# Shaping a nanobody against an M10 metallopeptidase domain

Target, an M10 family metallopeptidase C-terminal domain-containing protein from Hyphomicrobiales: GEGDDVMTGGNGNDTFVFAAGFGKDTITDFSAGAGATDIVQFDHTIFADYAAVLAAAAQVGADTIITVDADNSLTLKNVSLSNLHQDDFRFVS

Starting nanobody: QVQLQESGGGLVQAGGSLRLSCAASGSLVSINPVTWYRQAPGKQREWVATMLADGLKMYASSVEGRFTLSRDNAKNTVYLQMNSLKPEDTAVYYCNLYRGYTPYWGQGTQVTVSS

Here is the predicted structure of the unmutated complex.
């Protein structure tokens, strides 16, 4: 929802969908990397492409935080920024 | 008022090397992410590589092991060293720099790899 959410996808490949105004959300078990992995889907108005996501991303301790603005961010718990891949993200209109 | 200028493109035979430069105004490359994209005729723009502000370097699978990012903060320039070039690397190469959430683009430099 629009509140600050903590999400666990569990086993299998999951798609986590984010629209504008999604709040401060956390995914606890995101599987980054090429191939059959989890996907973060952003509305293209939030991020137009993978390079935009990388520009907004930072390594904070063990986590990757992708910051849209002061009120909207996504934390990928225990995900090294260097392990992100363009296949981890989808951008939709 | 960010200005970016790519240079270093040209014609090279397969197996050859080129070094592209992305020169930015001010001291922006040391504190902002810089990305290389490429676009071949009739194809969508493709992410190639990104240098993050902290110096982390990330590469598309198609270029990993052959292309290397570096930067010279005194010249406010990021370089893309392209080795073992293939005809499929032929494209216009663009650099892009984000300042906050705002992207700034250069005008592109043509790379042509002949077989």
């Amino acid at each position: 929802g629009e509140g600050d959410d903590v999400m666990t996808g569990g086993n299998g490949n999951d798609t986590f969908v984010f629209a504008a105004g999604f709040g401060k959300d956390t995914i606890t078990d995101f599987s980054a990397g090429a191939g059959a992995t989890d996907i973060v889907q952003f509305d293209h108005t939030i991020f137009a492409d993978y390079a935009a996501v990388l520009a907004a991303a930072a390594q904070v301790g063990a986590d990757t935080i992708i910051t849209v603005d002061a009120d909207n961010s996504l934390t990928l718990k225990n995900v090294s920024l260097s392990n992100l891949h363009q296949d981890d993200f989808r951008f939709v209109s | 008022q960010v200005q970016l200028q790519e240079s270093g493109g040209g014609l090279v035979q397969a197996g050859g090397s080129l070094r592209l430069s992305c020169a930015a105004s001010g001291s922006l490359v040391s504190i902002n992410p810089v990305t290389w994209y490429r676009q071949a005729p009739g194809k969508q723009r493709e992410w190639v590589a990104t240098m993050l502000a902290d110096g982390l370097k990330m590469y598309a699978s198609s270029v990993e092991g052959r292309f290397t990012l570096s930067r010279d903060n005194a010249k406010n320039t990021v370089y893309l060293q392209m080795n073992s070039l293939k005809p499929e690397d032929t494209a216009v190469y663009y650099c892009n720099l984000y300042r906050g959430y705002t992207p700034y683009w250069g005008q592109g430099t043509q790379v042509t790899v002949s077989s």

The site on the target centered on a largely nonpolar helix carrying Tyr50, Ala51, Ala52, Leu54, Ala55 and Ala56. Around it lay Asp49, a patch including Leu81, Ser82 and Leu84, and a strand running through Thr67, Val68 and Asp69.

Every structure and outcome here was computed, and none was confirmed by experiment. We compared each candidate with the parent sequence, the best design up to that point. All substitutions were in the nanobody, which is numbered sequentially along its chain.

## Tyr98Asn

We began in CDR3, where Tyr98 lay against the target's Ala51, Ala52 and Ala55. The Tyr98Asn variant looked like a worse binder than the parent in the prediction. It had no reliable placement, perhaps because a short, polar side chain could not cover those alanines.

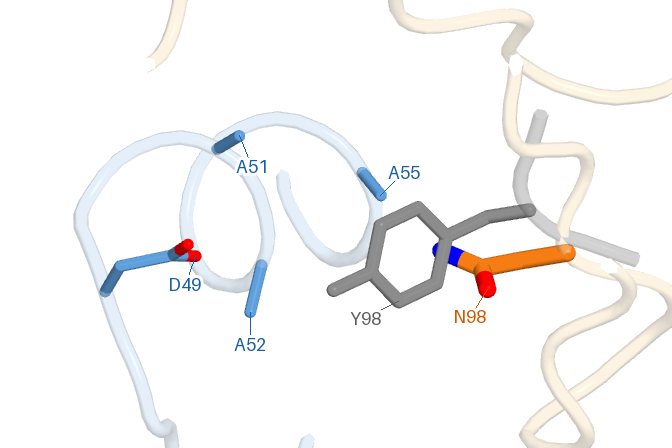
Tyr98Asn beside target Asp49, Ala51, Ala52 and Ala55, with the old side chain gray, the new one orange and target residues blue. In every panel, a dashed line is a polar contact in that particular model; the text follows the consensus of the predictions, so the two can differ.

## Met58Leu + Tyr98Arg + Tyr101Phe

Met58, in CDR2, touched the target's Leu54, Ser82 and Leu84, while in CDR3 Tyr98 covered the alanines and Tyr101 met Val68. Predicted binding after these substitutions was much weaker. The complex became uncertain, and we could not single out a cause.

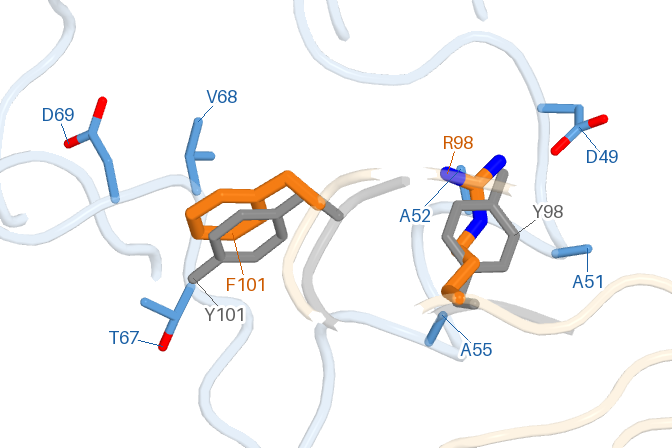
Tyr101Phe and Tyr98Arg near the target's helix alanines and Thr67, Val68 and Asp69.

## Ser30Glu + Leu56Glu + Pro103Leu

Neither Ser30 in CDR1 nor Pro103 in CDR3 held a steady contact, but Leu56 in CDR2 rested on target Leu81 and Ser82. The combination reduced modelled engagement and left the pose unresolved. Placing a charge beside Leu81 was a plausible but unisolated cause.

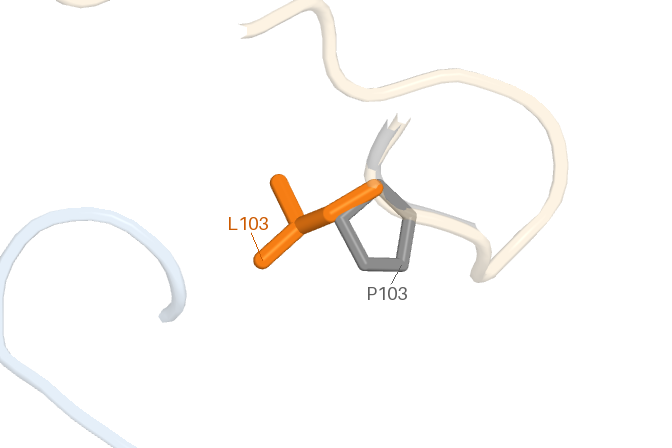
Pro103Leu overlaid on the parent's pose, with no target residue near enough to draw.

## Tyr98Ala

This candidate removed the ring lying over target Ala51, Ala52 and Ala55. It looked like a poorer binder computationally, again without a dependable pose. Since both asparagine and alanine had lost ground, position 98 probably needed reach.

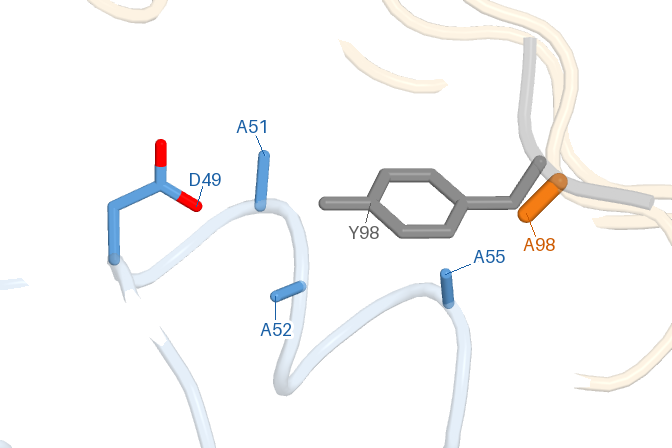
Tyr98Ala with target Asp49, Ala51, Ala52 and Ala55.

## Thr50Ile

The nanobody's Thr50, in CDR2, sat against target Leu54. Predicted binding after Thr50Ile was stronger, and this became the parent sequence.

Isoleucine kept Leu54 and reached Ala55. It retained threonine's branching while trading the hydroxyl for hydrocarbon, which likely suited the nonpolar helix. Nearby, the nanobody's Trp47 left target Gln86 and took over Ala51 from framework residues Thr35 and Tyr37, while Tyr101 gained target Asp69.

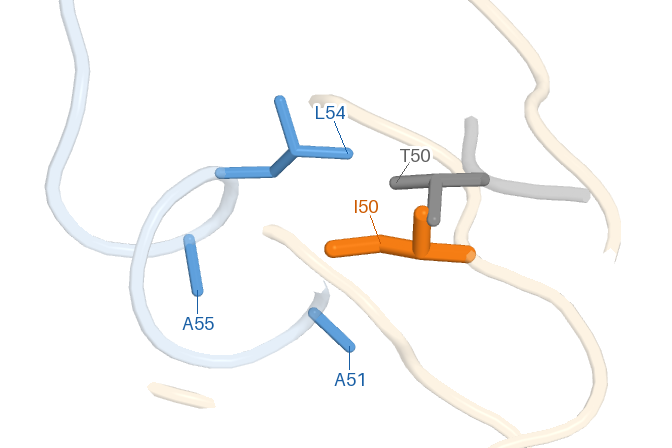
Thr50Ile facing target Ala51, Leu54 and Ala55.

## Leu52Ser

Leu52, also in CDR2, bridged the target's Leu54 and Leu81. Shortening it to serine reduced predicted engagement. Serine only grazed Leu54, and although the nanobody's Leu56 picked up Leu81, that apparently did not make up for the missing bridge.

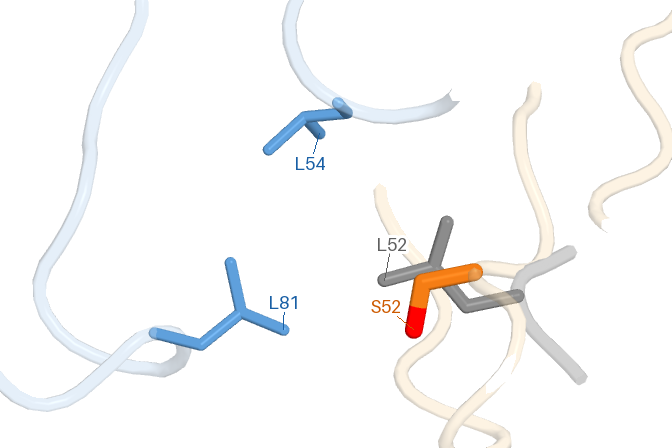
Leu52Ser beside target Leu54 and Leu81.

## Leu52Ala

Alanine was next to replace the leucine spanning target Leu54 and Leu81. This variant looked like a far worse binder in the model, with no trustworthy docking. Being nonpolar was seemingly not enough here without leucine's bulk.

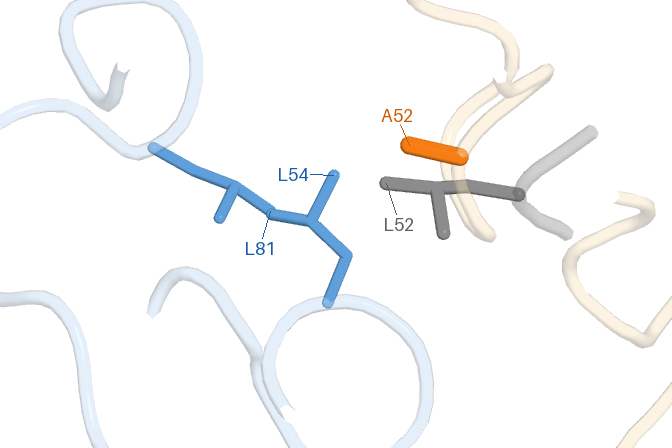
Leu52Ala beside target Leu54 and Leu81.

## Pro33Leu + Leu56Met + Tyr101Phe

In the parent, Pro33 of CDR1 touched target Ala55, Leu56 touched Ser82, and Tyr101 lay along Thr67, Val68 and Asp69. Computed binding after these substitutions was much weaker. No clear pose emerged to separate their effects.

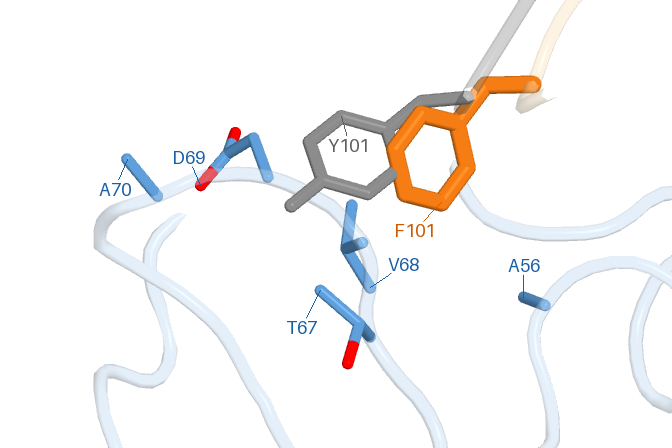
Tyr101Phe near target Ala56, Thr67, Val68, Asp69 and Ala70.

## Pro33Leu + Leu56Phe + Tyr101Arg

This candidate varied the same positions, facing the target's Ala55, Ser82 and strand respectively. Predicted engagement fell sharply, and the placement was again doubtful. The shared Pro33Leu was a suspect, though it was never tried alone.

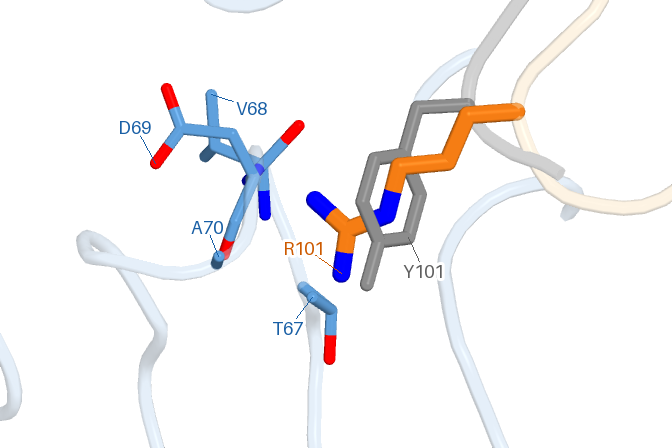
Tyr101Arg overlaid on the parent's pose near target Thr67, Val68, Asp69 and Ala70.

## Tyr101Arg

Here only the tyrosine along target Thr67, Val68 and Asp69 changed. The variant looked like neither a better nor a worse binder in the prediction, so the parent stayed.

Arginine kept Val68 and hydrogen-bonded to the backbone of target Ile46, apparently an even trade amid small packing shifts elsewhere. That suggested the preceding loss had involved position 33, position 56 or both.

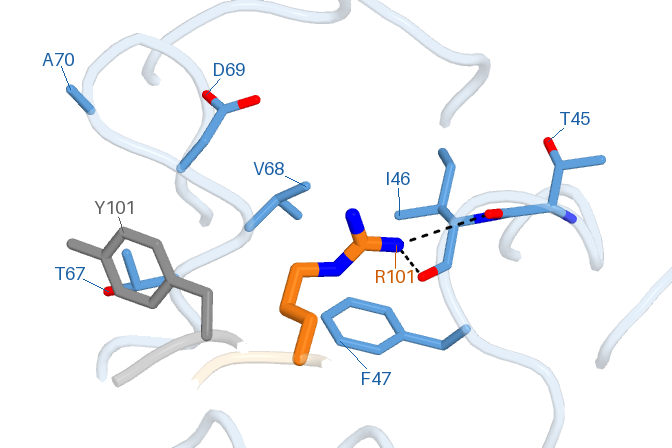
Tyr101Arg among target Thr45, Ile46, Phe47 and the stretch from Thr67 to Ala70.

## Met58Phe

By now, Met58 touched only target Leu54. Predicted binding after Met58Phe was much stronger, and we carried it forward alongside Ile50. The ring held Leu54 and also reached target Tyr50. A broad, rigid face probably covered this hydrophobic surface better than a flexible chain.

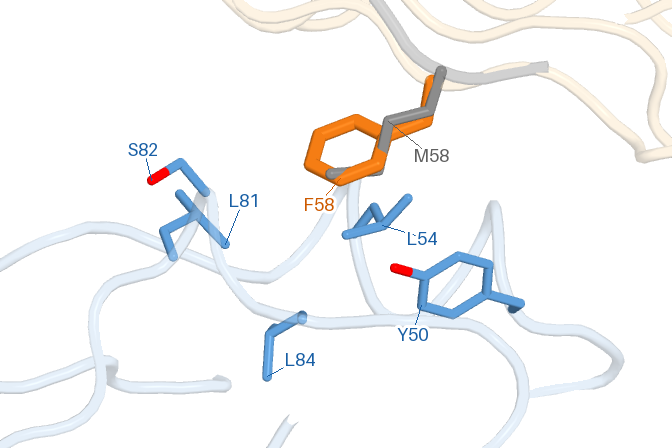
Met58Phe with target Tyr50, Leu54, Leu81, Ser82 and Leu84.

## Leu52His + Phe58Ala + Tyr98Phe

Leu52 contacted target Leu54 and Leu81, Phe58 met Tyr50 and Leu54, and Tyr98 rested on Ala55. Replacing all three greatly reduced modelled engagement and left no credible arrangement. Disturbing two partners of Leu54 could have explained this, but the effects were inseparable.

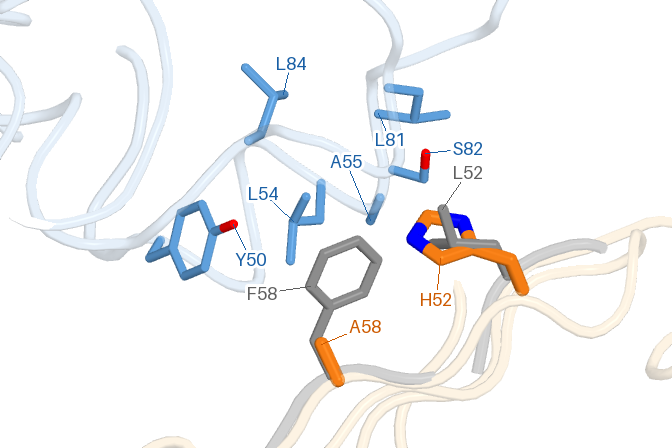
Leu52His and Phe58Ala overlaid on the parent's pose around target Tyr50, Leu54 and Leu81.

## Phe58Ile

This substitution put a branched hydrocarbon where the ring met target Tyr50 and Leu54. The variant was predicted to be a worse binder. Isoleucine scarcely reached either residue, and the nanobody's Ile50 shifted from Ala55 to Ala51. Shape and reach seemed to matter beyond hydrophobicity.

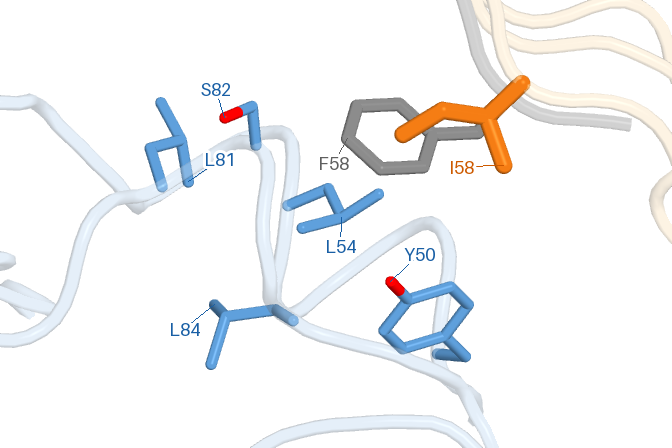
Phe58Ile with target Tyr50, Leu54, Leu81, Ser82 and Leu84.

## Ser30Arg + Ile50Thr + Phe58Val

Ser30 had no steady partner, whereas Ile50 covered target Leu54 and Ala55, and Phe58 covered Tyr50 and Leu54. Expected binding after these substitutions was far weaker, with no settled pose. That was consistent with giving up both earlier gains, although Arg30's part remained unknown.

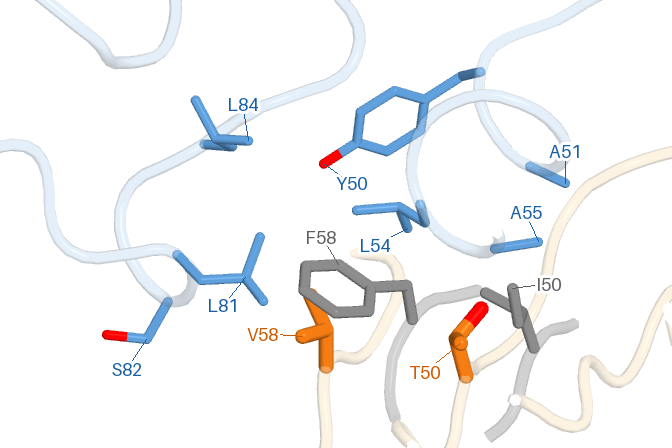
Phe58Val and Ile50Thr near target Tyr50, Ala51, Leu54 and Ala55.

## Tyr98Arg + Arg99Glu + Gly100Asp

Of these CDR3 neighbors, only Tyr98 had a steady contact, with target Ala55. Together the substitutions improved predicted engagement, giving us a new parent sequence.

Arg98 lay across Ala55 and Ala56 and hydrogen-bonded to the target backbone at Thr67 and Val68. Its long stem plausibly covered the alanines while delivering a polar tip to the strand. Glu99 and Asp100 made no lasting contacts, but could have influenced the loop's shape or charge. Since Tyr98Arg had also appeared in a much poorer combination, credit belonged to the set.

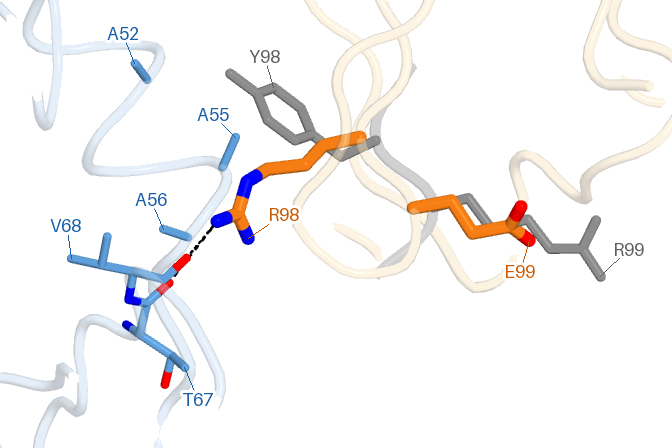
Tyr98Arg and Arg99Glu near target Ala52, Ala55, Ala56, Thr67 and Val68.

## Ile50Asp

Aspartate replaced the isoleucine covering target Leu54 and Ala55. The model made this look like a much worse binder and could not place it with confidence. Burying a charge against nonpolar side chains was probably costly.

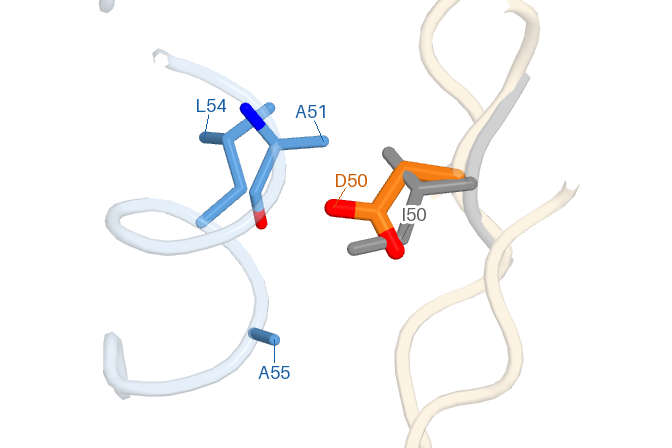
Ile50Asp overlaid on the parent's pose at target Ala51, Leu54 and Ala55.

## Pro33Tyr

Pro33 sat against target Ala55. Predicted binding after Pro33Tyr was far weaker. Tyrosine found no steady partner, and the nanobody's Arg98 also lost Ala55. Proline's compact size or its restraint of the backbone may have helped seat the loops.

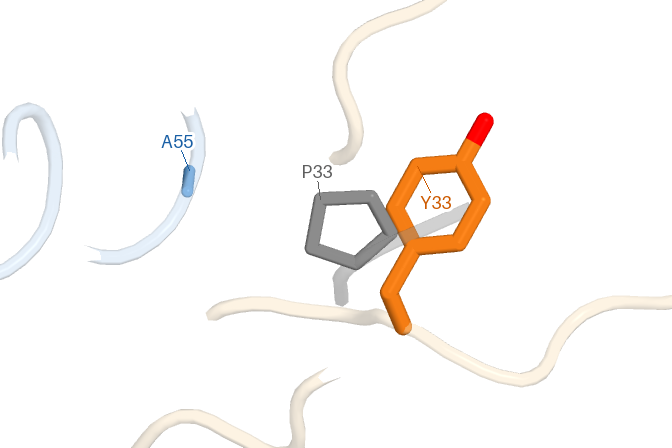
Pro33Tyr beside target Ala55.

## What this target wanted

The best design carried Thr50Ile + Met58Phe + Tyr98Arg + Arg99Glu + Gly100Asp. It was predicted to bind far better than the start, with a confidently modelled interface.

Final nanobody: QVQLQESGGGLVQAGGSLRLSCAASGSLVSINPVTWYRQAPGKQREWVAIMLADGLKFYASSVEGRFTLSRDNAKNTVYLQMNSLKPEDTAVYYCNLREDYTPYWGQGTQVTVSS

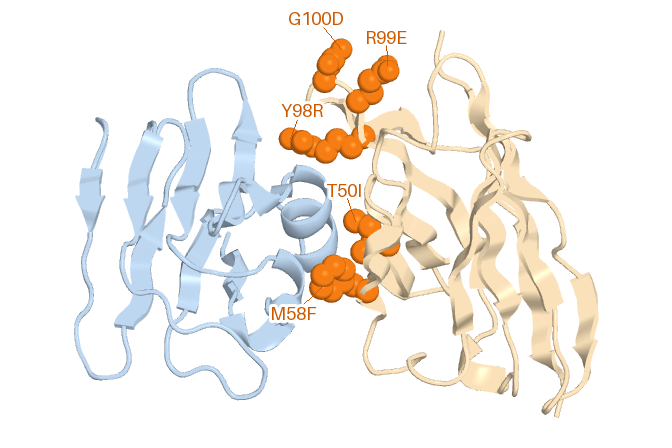
The final complex, with the target pale blue, the nanobody pale orange and the substituted side chains as orange spheres.

Above all, the predictions favored hydrophobic coverage of target Leu54 from CDR2: isoleucine at 50, leucine at 52 and an aromatic ring at 58. Leu52 and Leu56 extended that surface to target Leu81. In the framework, Tyr37 hydrogen-bonded to target Asp49 and Trp47 lay against Asp49, Tyr50 and Ala51, though neither was varied.

Around target Ala55, the predictions favored compact proline at 33 and a long side chain at 98, with arginine faring best in the company of Glu99 and Asp100. Position 101 accepted either tyrosine or arginine when tested alone. What they disfavored was charge at 50, small residues at 52 or 98, isoleucine in place of the ring at 58, and a bulky ring at 33.